# Interface edits in a minibinder against a Cellulomonas YCII-related protein

The target was a YCII-related domain-containing protein from Cellulomonas. Its site was a helical surface combining small alanines with aromatic, aliphatic, polar and charged side chains.

Target sequence: MAEFTVVLYRDDARDEALTTEERDRAWAAHSAFQQYCADQGWEIVATRALGAAARARSLRSDGRAGVVVTDGPYAETAEQVGGFYLVARTSLDALTEAVSALALNGESVEIRPTVRFVDGVPVDGDHALTAP

Starting minibinder, 85 residues: SKEYLEKYEEAVDAKDLDKAREILAEFIKENPDSEEVKELRKLVEAADDLVELLREKGKSKLAEKLRETLAISALKLLEGIIEHR

All structures and effects reported here were predicted by a structural model and, though plausible, remain untested.

The binder faced the site with helices 3 and 4. Each design was made from, and compared with, the best one so far, called the parent. All edits refer to the binder.

## p.Leu70Arg

The edit p.Leu70Arg gave a predicted loss. Leu70, in helix 4, had rested against target Ser31 and Ala32, whereas the arginine variant could not be placed reliably. A long, charged side chain probably suited this small, uncharged patch poorly.

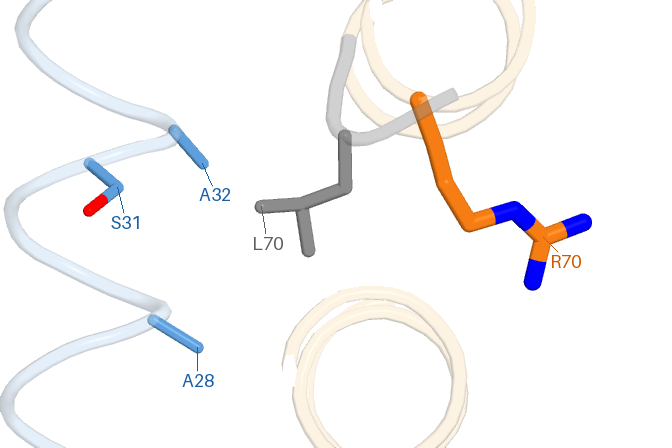
Close-up of p.Leu70Arg, with the old side chain in gray, the new one in orange, and target Ala28, Ser31 and Ala32 in blue. The close-ups each come from a single predicted structure, whose polar contacts are dashed; a bond that most other predictions lack is treated as absent in the text.

## p.Leu43Ser + p.Leu50Phe + p.Lys57Glu

Predicted binding was weaker with p.Leu43Ser + p.Leu50Phe + p.Lys57Glu. Along helix 3, Leu43 had met target Trp27, Leu50 had covered target Arg25, Ala28, Ala29 and Asn105, and Lys57 had reached target Leu104. No dependable pose emerged. Serine may have removed useful nonpolar contact, but the three effects could not be separated.

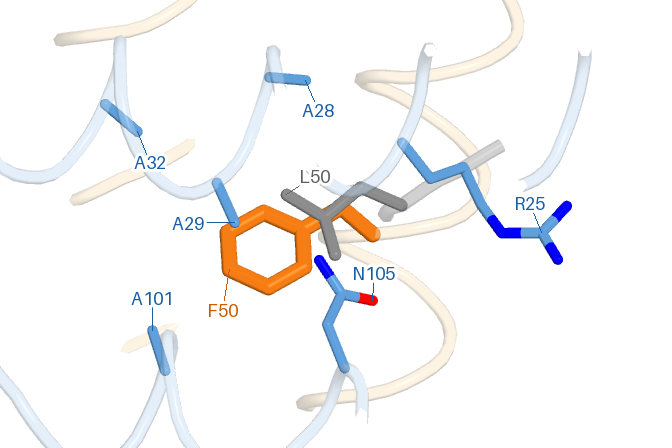
The edit p.Leu50Phe near target Arg25, Ala28, Ala29 and Asn105.

## p.Asp49Ile

The p.Asp49Ile design was predicted to bind worse. Asp49, in helix 3, had touched target Glu21 and Arg25. Removing a negative charge beside the glutamate might have helped, yet the binding mode became uncertain. Lost attraction to the arginine was one possible reason.

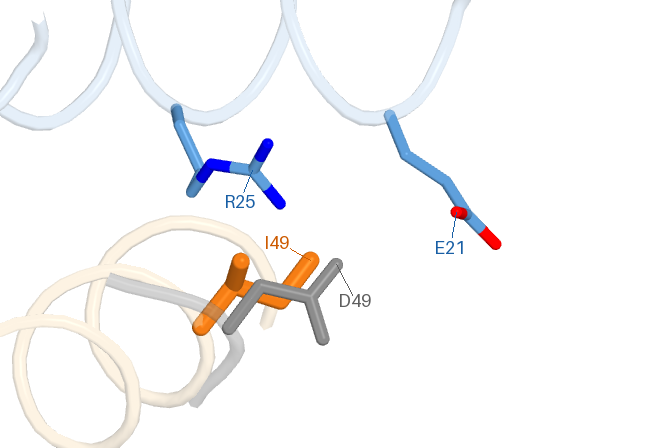
The edit p.Asp49Ile beside target Glu21 and Arg25.

## p.Leu43Tyr + p.Leu54Lys + p.Lys59Arg

Combining p.Leu43Tyr + p.Leu54Lys + p.Lys59Arg lowered predicted affinity. In the parent, Leu43 contacted target Trp27, while Leu54 and the loop residue Lys59 contacted target Leu104. The variant's placement was unreliable. A new charge beside the target leucine may have contributed, although no edit was isolated.

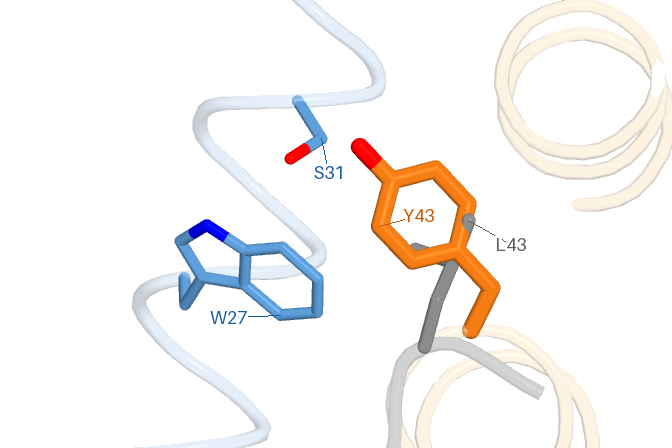
The edit p.Leu43Tyr, superimposed on the parent's pose, near target Trp27 and Ser31.

## p.Thr69Ala + p.Ala74Phe

The pair p.Thr69Ala + p.Ala74Phe produced a large predicted gain and was carried forward. In helix 4, Ala69 kept threonine's contacts with target Gln35 and Tyr36 but not Ala32. Phe74 grazed target Trp27, where alanine had made no lasting contact. Elsewhere, binder Leu66 gained target Tyr36, and binder Lys42 lost Trp27. A smaller residue at 69 may have let the helix settle while phenylalanine extended the nonpolar surface, but neither could be credited alone.

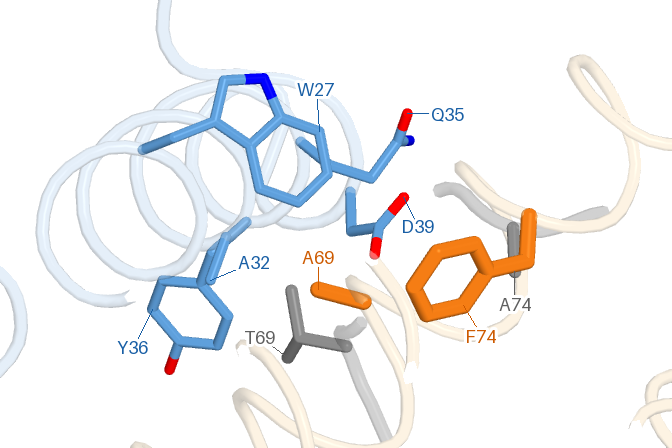
The edits p.Thr69Ala + p.Ala74Phe with target Trp27, Ala32, Gln35 and Tyr36.

## p.Leu53Phe + p.Lys65Ile

With p.Leu53Phe + p.Lys65Ile, predicted binding was far weaker. Phe53, in helix 3, retained target Arg25 and Asn105 and added Leu104. Ile65, in helix 4, stayed against target Tyr36 but could not reproduce lysine's salt bridge to target Glu97. Binder Lys57 and Leu66 also lost target Leu104 and Tyr36, respectively. The missing charge pair and disturbed packing probably outweighed the added contact.

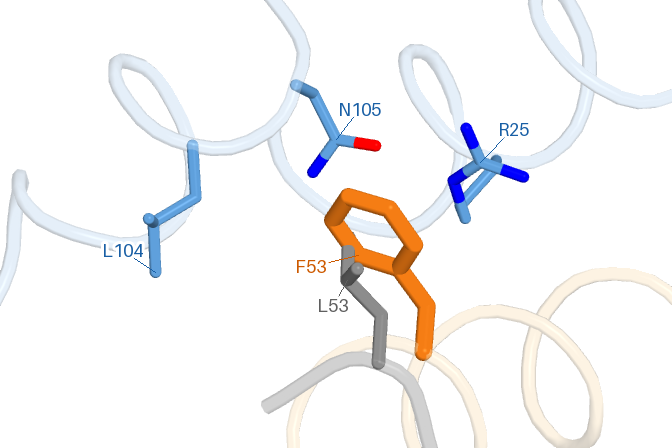
The edit p.Leu53Phe among target Arg25, Leu104 and Asn105.

## p.Leu43Met + p.Leu50Tyr + p.Ile72Lys

The design carrying p.Leu43Met + p.Leu50Tyr + p.Ile72Lys was predicted to bind better and became the parent. Met43, like leucine, lay against target Trp27. Tyr50 kept target Arg25, Ala28 and Ala29, reached Asn105 and hydrogen-bonded to the backbone of target Ala101. Lys72, in helix 4, preserved contact with target Gln35 and added a salt bridge to target Asp39. Adding polar interactions while retaining packing plausibly explained the joint result.

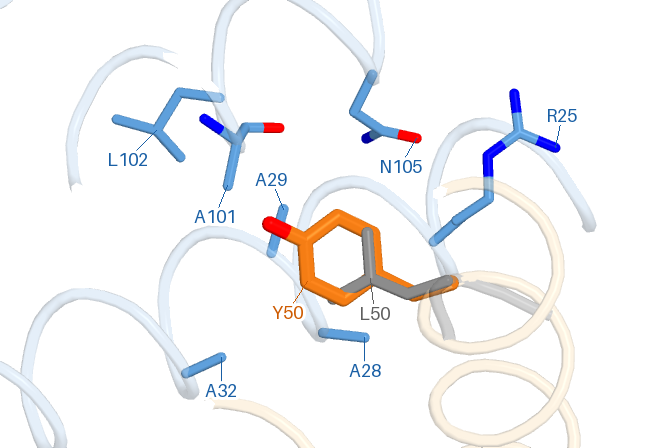
The edit p.Leu50Tyr with target Arg25, Ala28, Ala29, Ala101 and Asn105.

## p.Ser60Glu

The edit p.Ser60Glu was predicted to be tolerated, with little change, and was not retained. Neither residue at this helix 4 position made steady contact with the target, so the added charge probably had little to act on.

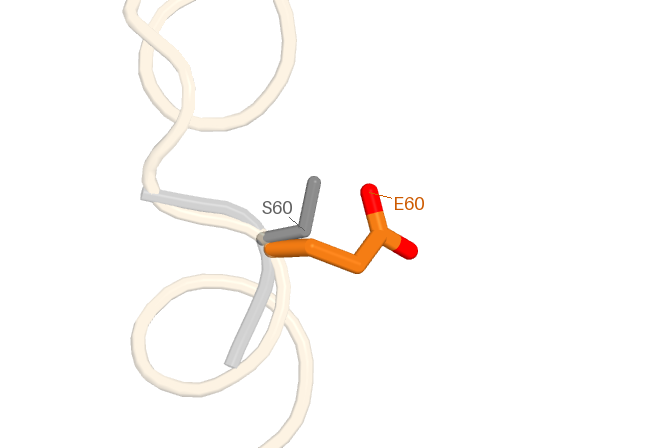
The edit p.Ser60Glu, with no target residue near enough to draw.

## p.Leu53Ala

Predicted affinity was lower after p.Leu53Ala. Leucine had packed against target Arg25 and Asn105, whereas alanine only brushed Arg25. A methyl group was apparently too short to span the gap.

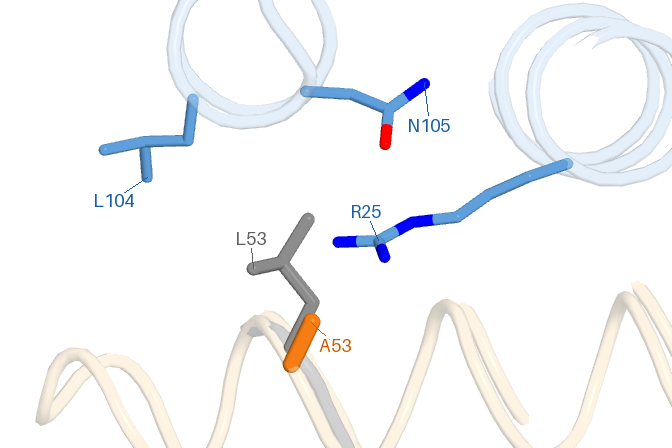
The edit p.Leu53Ala facing target Arg25, Leu104 and Asn105.

## p.Leu70Ala + p.Ser73Thr

Together, p.Leu70Ala + p.Ser73Thr were predicted to be severely damaging. Ala70 lost leucine's contacts with target Ala28, Ser31 and Ala32. One turn along helix 4, Ser73 had hydrogen-bonded to target Ser31, but threonine merely skimmed that residue and Gln35. Binder Phe74 also left target Trp27. Both the lost packing and the lost bond could have contributed.

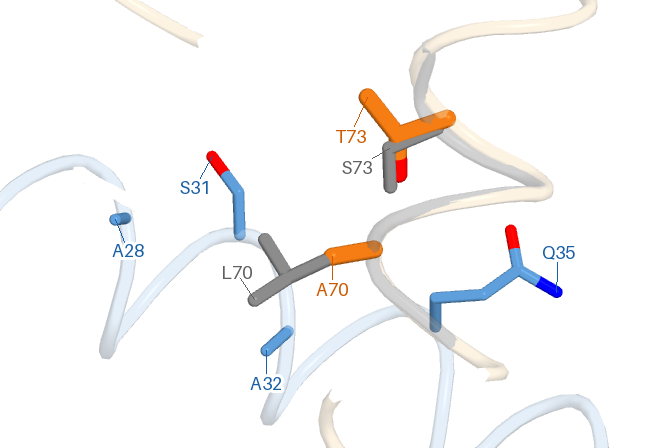
The edits p.Leu70Ala + p.Ser73Thr opposite target Ala28, Ser31, Ala32 and Gln35.

## p.Lys42Tyr + p.Ala69Tyr

The edits p.Lys42Tyr + p.Ala69Tyr caused a large predicted loss. Position 42, in helix 3, had no stable target contact before or after. Tyr69 added target Asp39 to alanine's partners, Gln35 and Tyr36, but binder Lys72 lost Asp39 and binder Lys76 lost its hydrogen bond to Gln35. The bulky ring at 69 may have displaced these polar interactions.

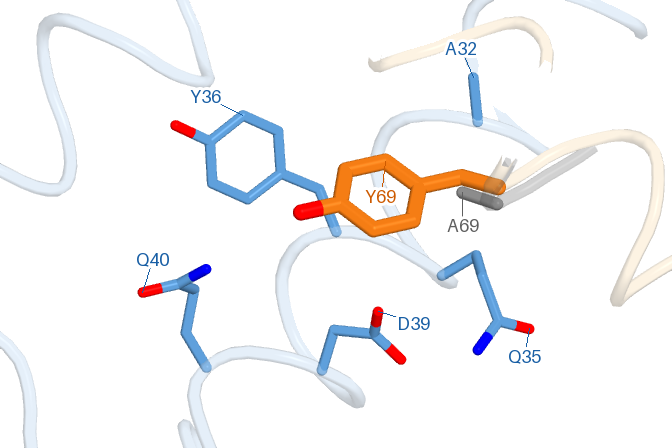
The edit p.Ala69Tyr near target Gln35, Tyr36 and Asp39.

## p.Tyr50Phe + p.Ala69Thr + p.Leu70Phe

The p.Tyr50Phe + p.Ala69Thr + p.Leu70Phe design was predicted to bind far worse. It removed the hydroxyl that had bonded to target Ala101 and enlarged two residues facing the target helix from Ala28 to Tyr36. Crowding was possible, but without a trustworthy pose the cause remained open.

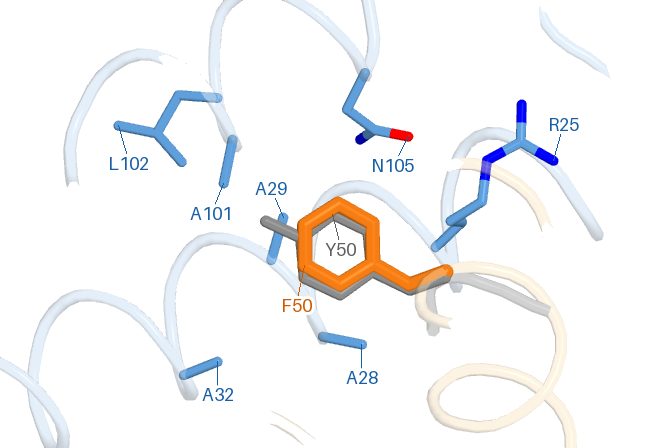
The edit p.Tyr50Phe beside target Ala28, Ala29, Ala101 and Asn105.

## p.Tyr50Leu + p.Leu62Ala

Predicted affinity was much lower for p.Tyr50Leu + p.Leu62Ala. Both original residues had engaged target Ala101, Tyr50 through its hydrogen bond and Leu62 through packing from helix 4. The variant had no well-defined placement, perhaps because shrinking both left this region unsupported.

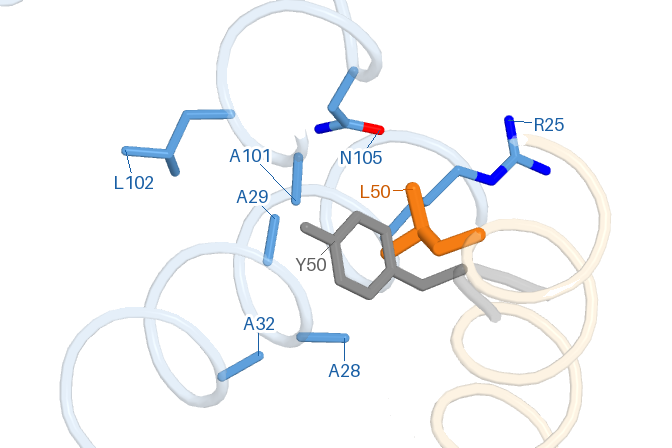
The edit p.Tyr50Leu with target Arg25, Ala29, Ala101 and Asn105.

## p.Met43Leu + p.Ala69Asn

The pair p.Met43Leu + p.Ala69Asn weakened predicted binding. Leu43 kept target Trp27 and added Asp24, while Asn69 retained target Gln35 and Tyr36. However, binder Lys72 lost target Asp39, binder Lys76 lost its bond to Gln35, and binder Leu53 left target Arg25. Binder Glu39 also approached the like-charged target Asp24. The same two lysine contacts had disappeared with Tyr69, suggesting limited room at that position.

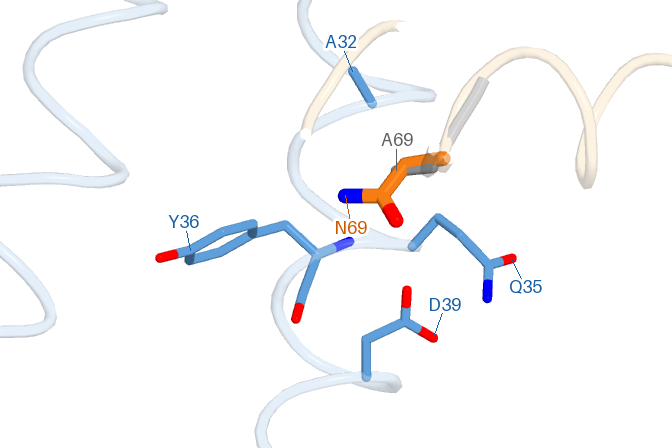
The edit p.Ala69Asn among target Ala32, Gln35, Tyr36 and Asp39.

## p.Leu54Tyr

On its own, p.Leu54Tyr brought a large predicted loss. Leu54, in helix 3, had sat against target Ala101 and Leu104, and the variant could not be positioned with confidence. The rigid ring was probably too large for that space.

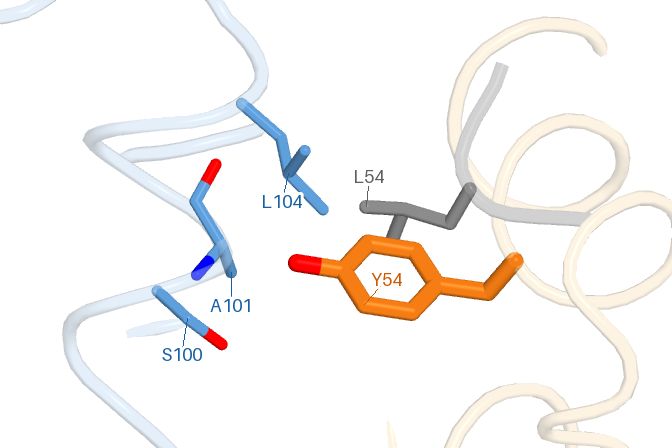
The edit p.Leu54Tyr near target Ser100, Ala101 and Leu104.

## p.Leu54Val

Predicted binding was essentially unchanged by p.Leu54Val, and the parent was kept. The shorter valine gave up target Ala101 and Leu104. Binder Lys59 also lost Leu104, while binder Leu62 gained target Tyr36. Avoiding bulk at 54 seemed to matter more than preserving its contacts.

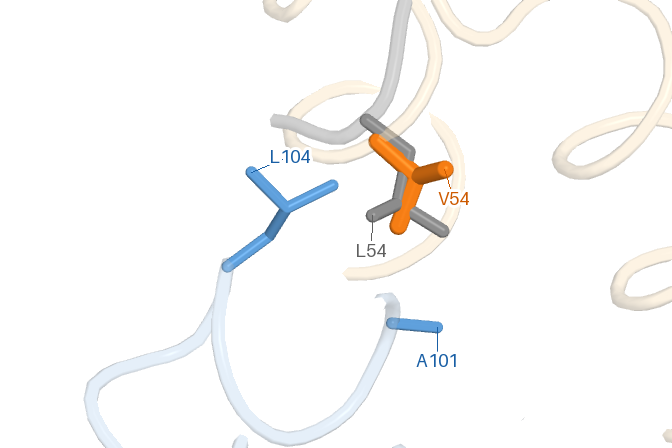
The edit p.Leu54Val facing target Ala101 and Leu104.

## p.Leu53Glu + p.Leu54Arg + p.Leu62Glu

The combination p.Leu53Glu + p.Leu54Arg + p.Leu62Glu was predicted to be highly damaging. Between them, these leucines had covered target Arg25, Ala101, Leu104 and Asn105. No reliable complex resulted, plausibly because charged groups are costly to strip of water and bury against nonpolar residues.

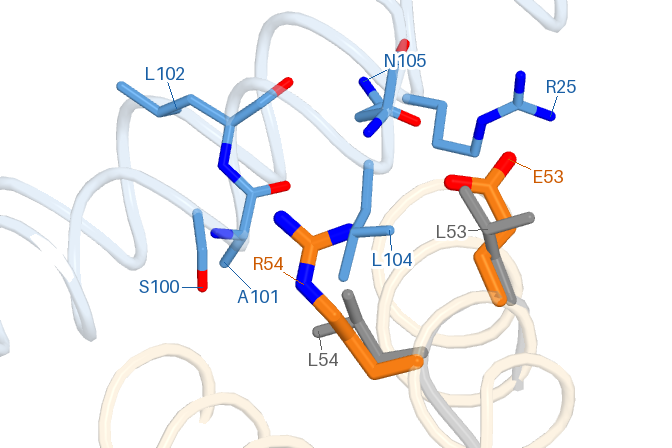
The edits p.Leu53Glu + p.Leu54Arg, superimposed on the parent's pose, with target Arg25, Ala101, Leu104 and Asn105.

## p.Tyr50Phe + p.Lys72Val

With p.Tyr50Phe + p.Lys72Val, predicted affinity stayed about level, and neither edit was retained. Phe50 lost the backbone hydrogen bond but kept tyrosine's packing and extended it to target Ala32 and Ala101. Val72 kept target Gln35 without the salt bridge to Asp39, and binder Asp49 gained target Arg25. Extra packing may have offset the two polar losses. This suggested that positions 69 and 70 mattered more in the earlier design containing p.Tyr50Phe.

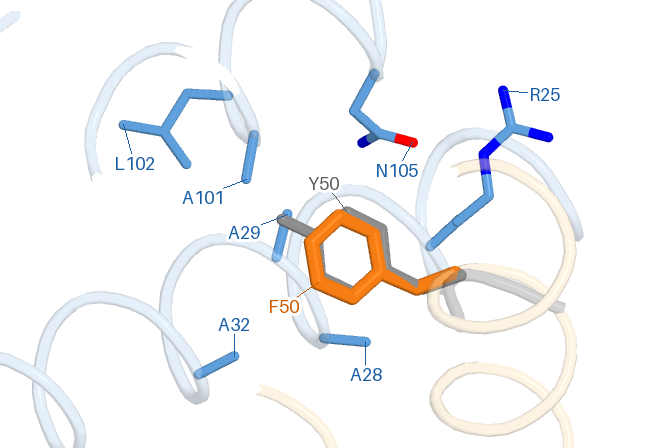
The edit p.Tyr50Phe among target Arg25, Ala28, Ala29, Ala32, Ala101 and Asn105.

## p.Met43Leu

Alone, p.Met43Leu was predicted to be advantageous and was kept. Leucine contacted target Asp24 as well as Trp27, methionine's only partner. Its branched, less flexible side chain may have fitted well enough to outweigh other changes: binder Glu39 neared target Asp24, and binder Leu53 and Leu62 lost target Arg25 and Ala101, respectively. The result implicated p.Ala69Asn in the predicted loss when the two edits were paired.

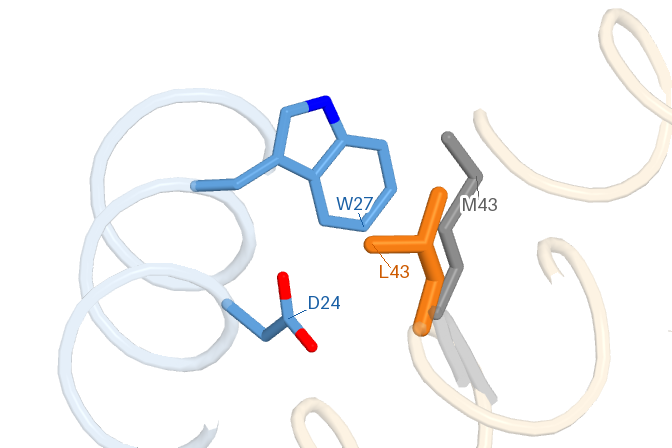
The edit p.Met43Leu beside target Asp24 and Trp27.

## The resulting binder and the target's preferences

The best design carried p.Leu50Tyr + p.Thr69Ala + p.Ile72Lys + p.Ala74Phe, with position 43 restored to leucine. It had a confidently modelled interface and was predicted to bind far better than the start.

Final sequence: SKEYLEKYEEAVDAKDLDKAREILAEFIKENPDSEEVKELRKLVEAADDYVELLREKGKSKLAEKLREALAKSFLKLLEGIIEHR

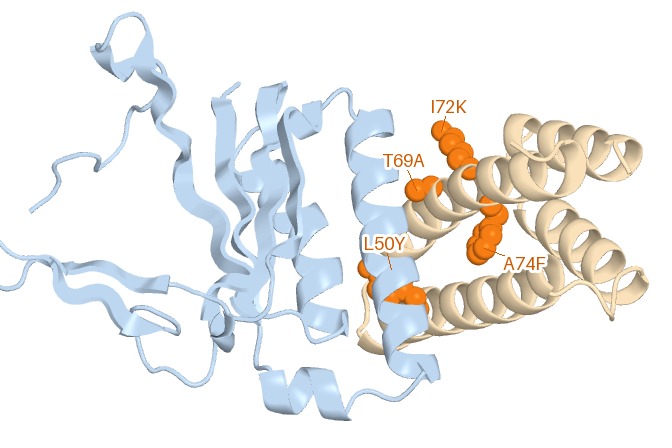
The final complex, with the target in pale blue, the binder in pale orange and side chains differing from the start as orange spheres.

On binder helix 3, the predictions favored leucine at 43 against target Asp24 and Trp27, an aromatic ring at 50 over target Ala28 and Ala29, leucine at 53 near target Asn105, and leucine or valine at 54. On helix 4, they favored a small alanine at 69 against target Gln35 and Tyr36, leucine at 70 over target Ala28 and Ala32, and phenylalanine at 74 beside target Trp27. Binder Ser73, Lys76 and Lys72 supplied polar partners for target Ser31, Gln35 and Asp39, respectively, although the salt bridge appeared replaceable. The preferences at 50, 69, 72, 73 and 74 rested on combined edits, and Lys76 was never varied.

The predictions argued against arginine at 70, tyrosine at 54, alanine at 53 and isoleucine in place of Asp49. Less directly, they disfavored enlarging position 69 or putting charges in place of the leucines at 53, 54 and 62. Overall, they favored a closely fitted, largely nonpolar core bordered by polar contacts.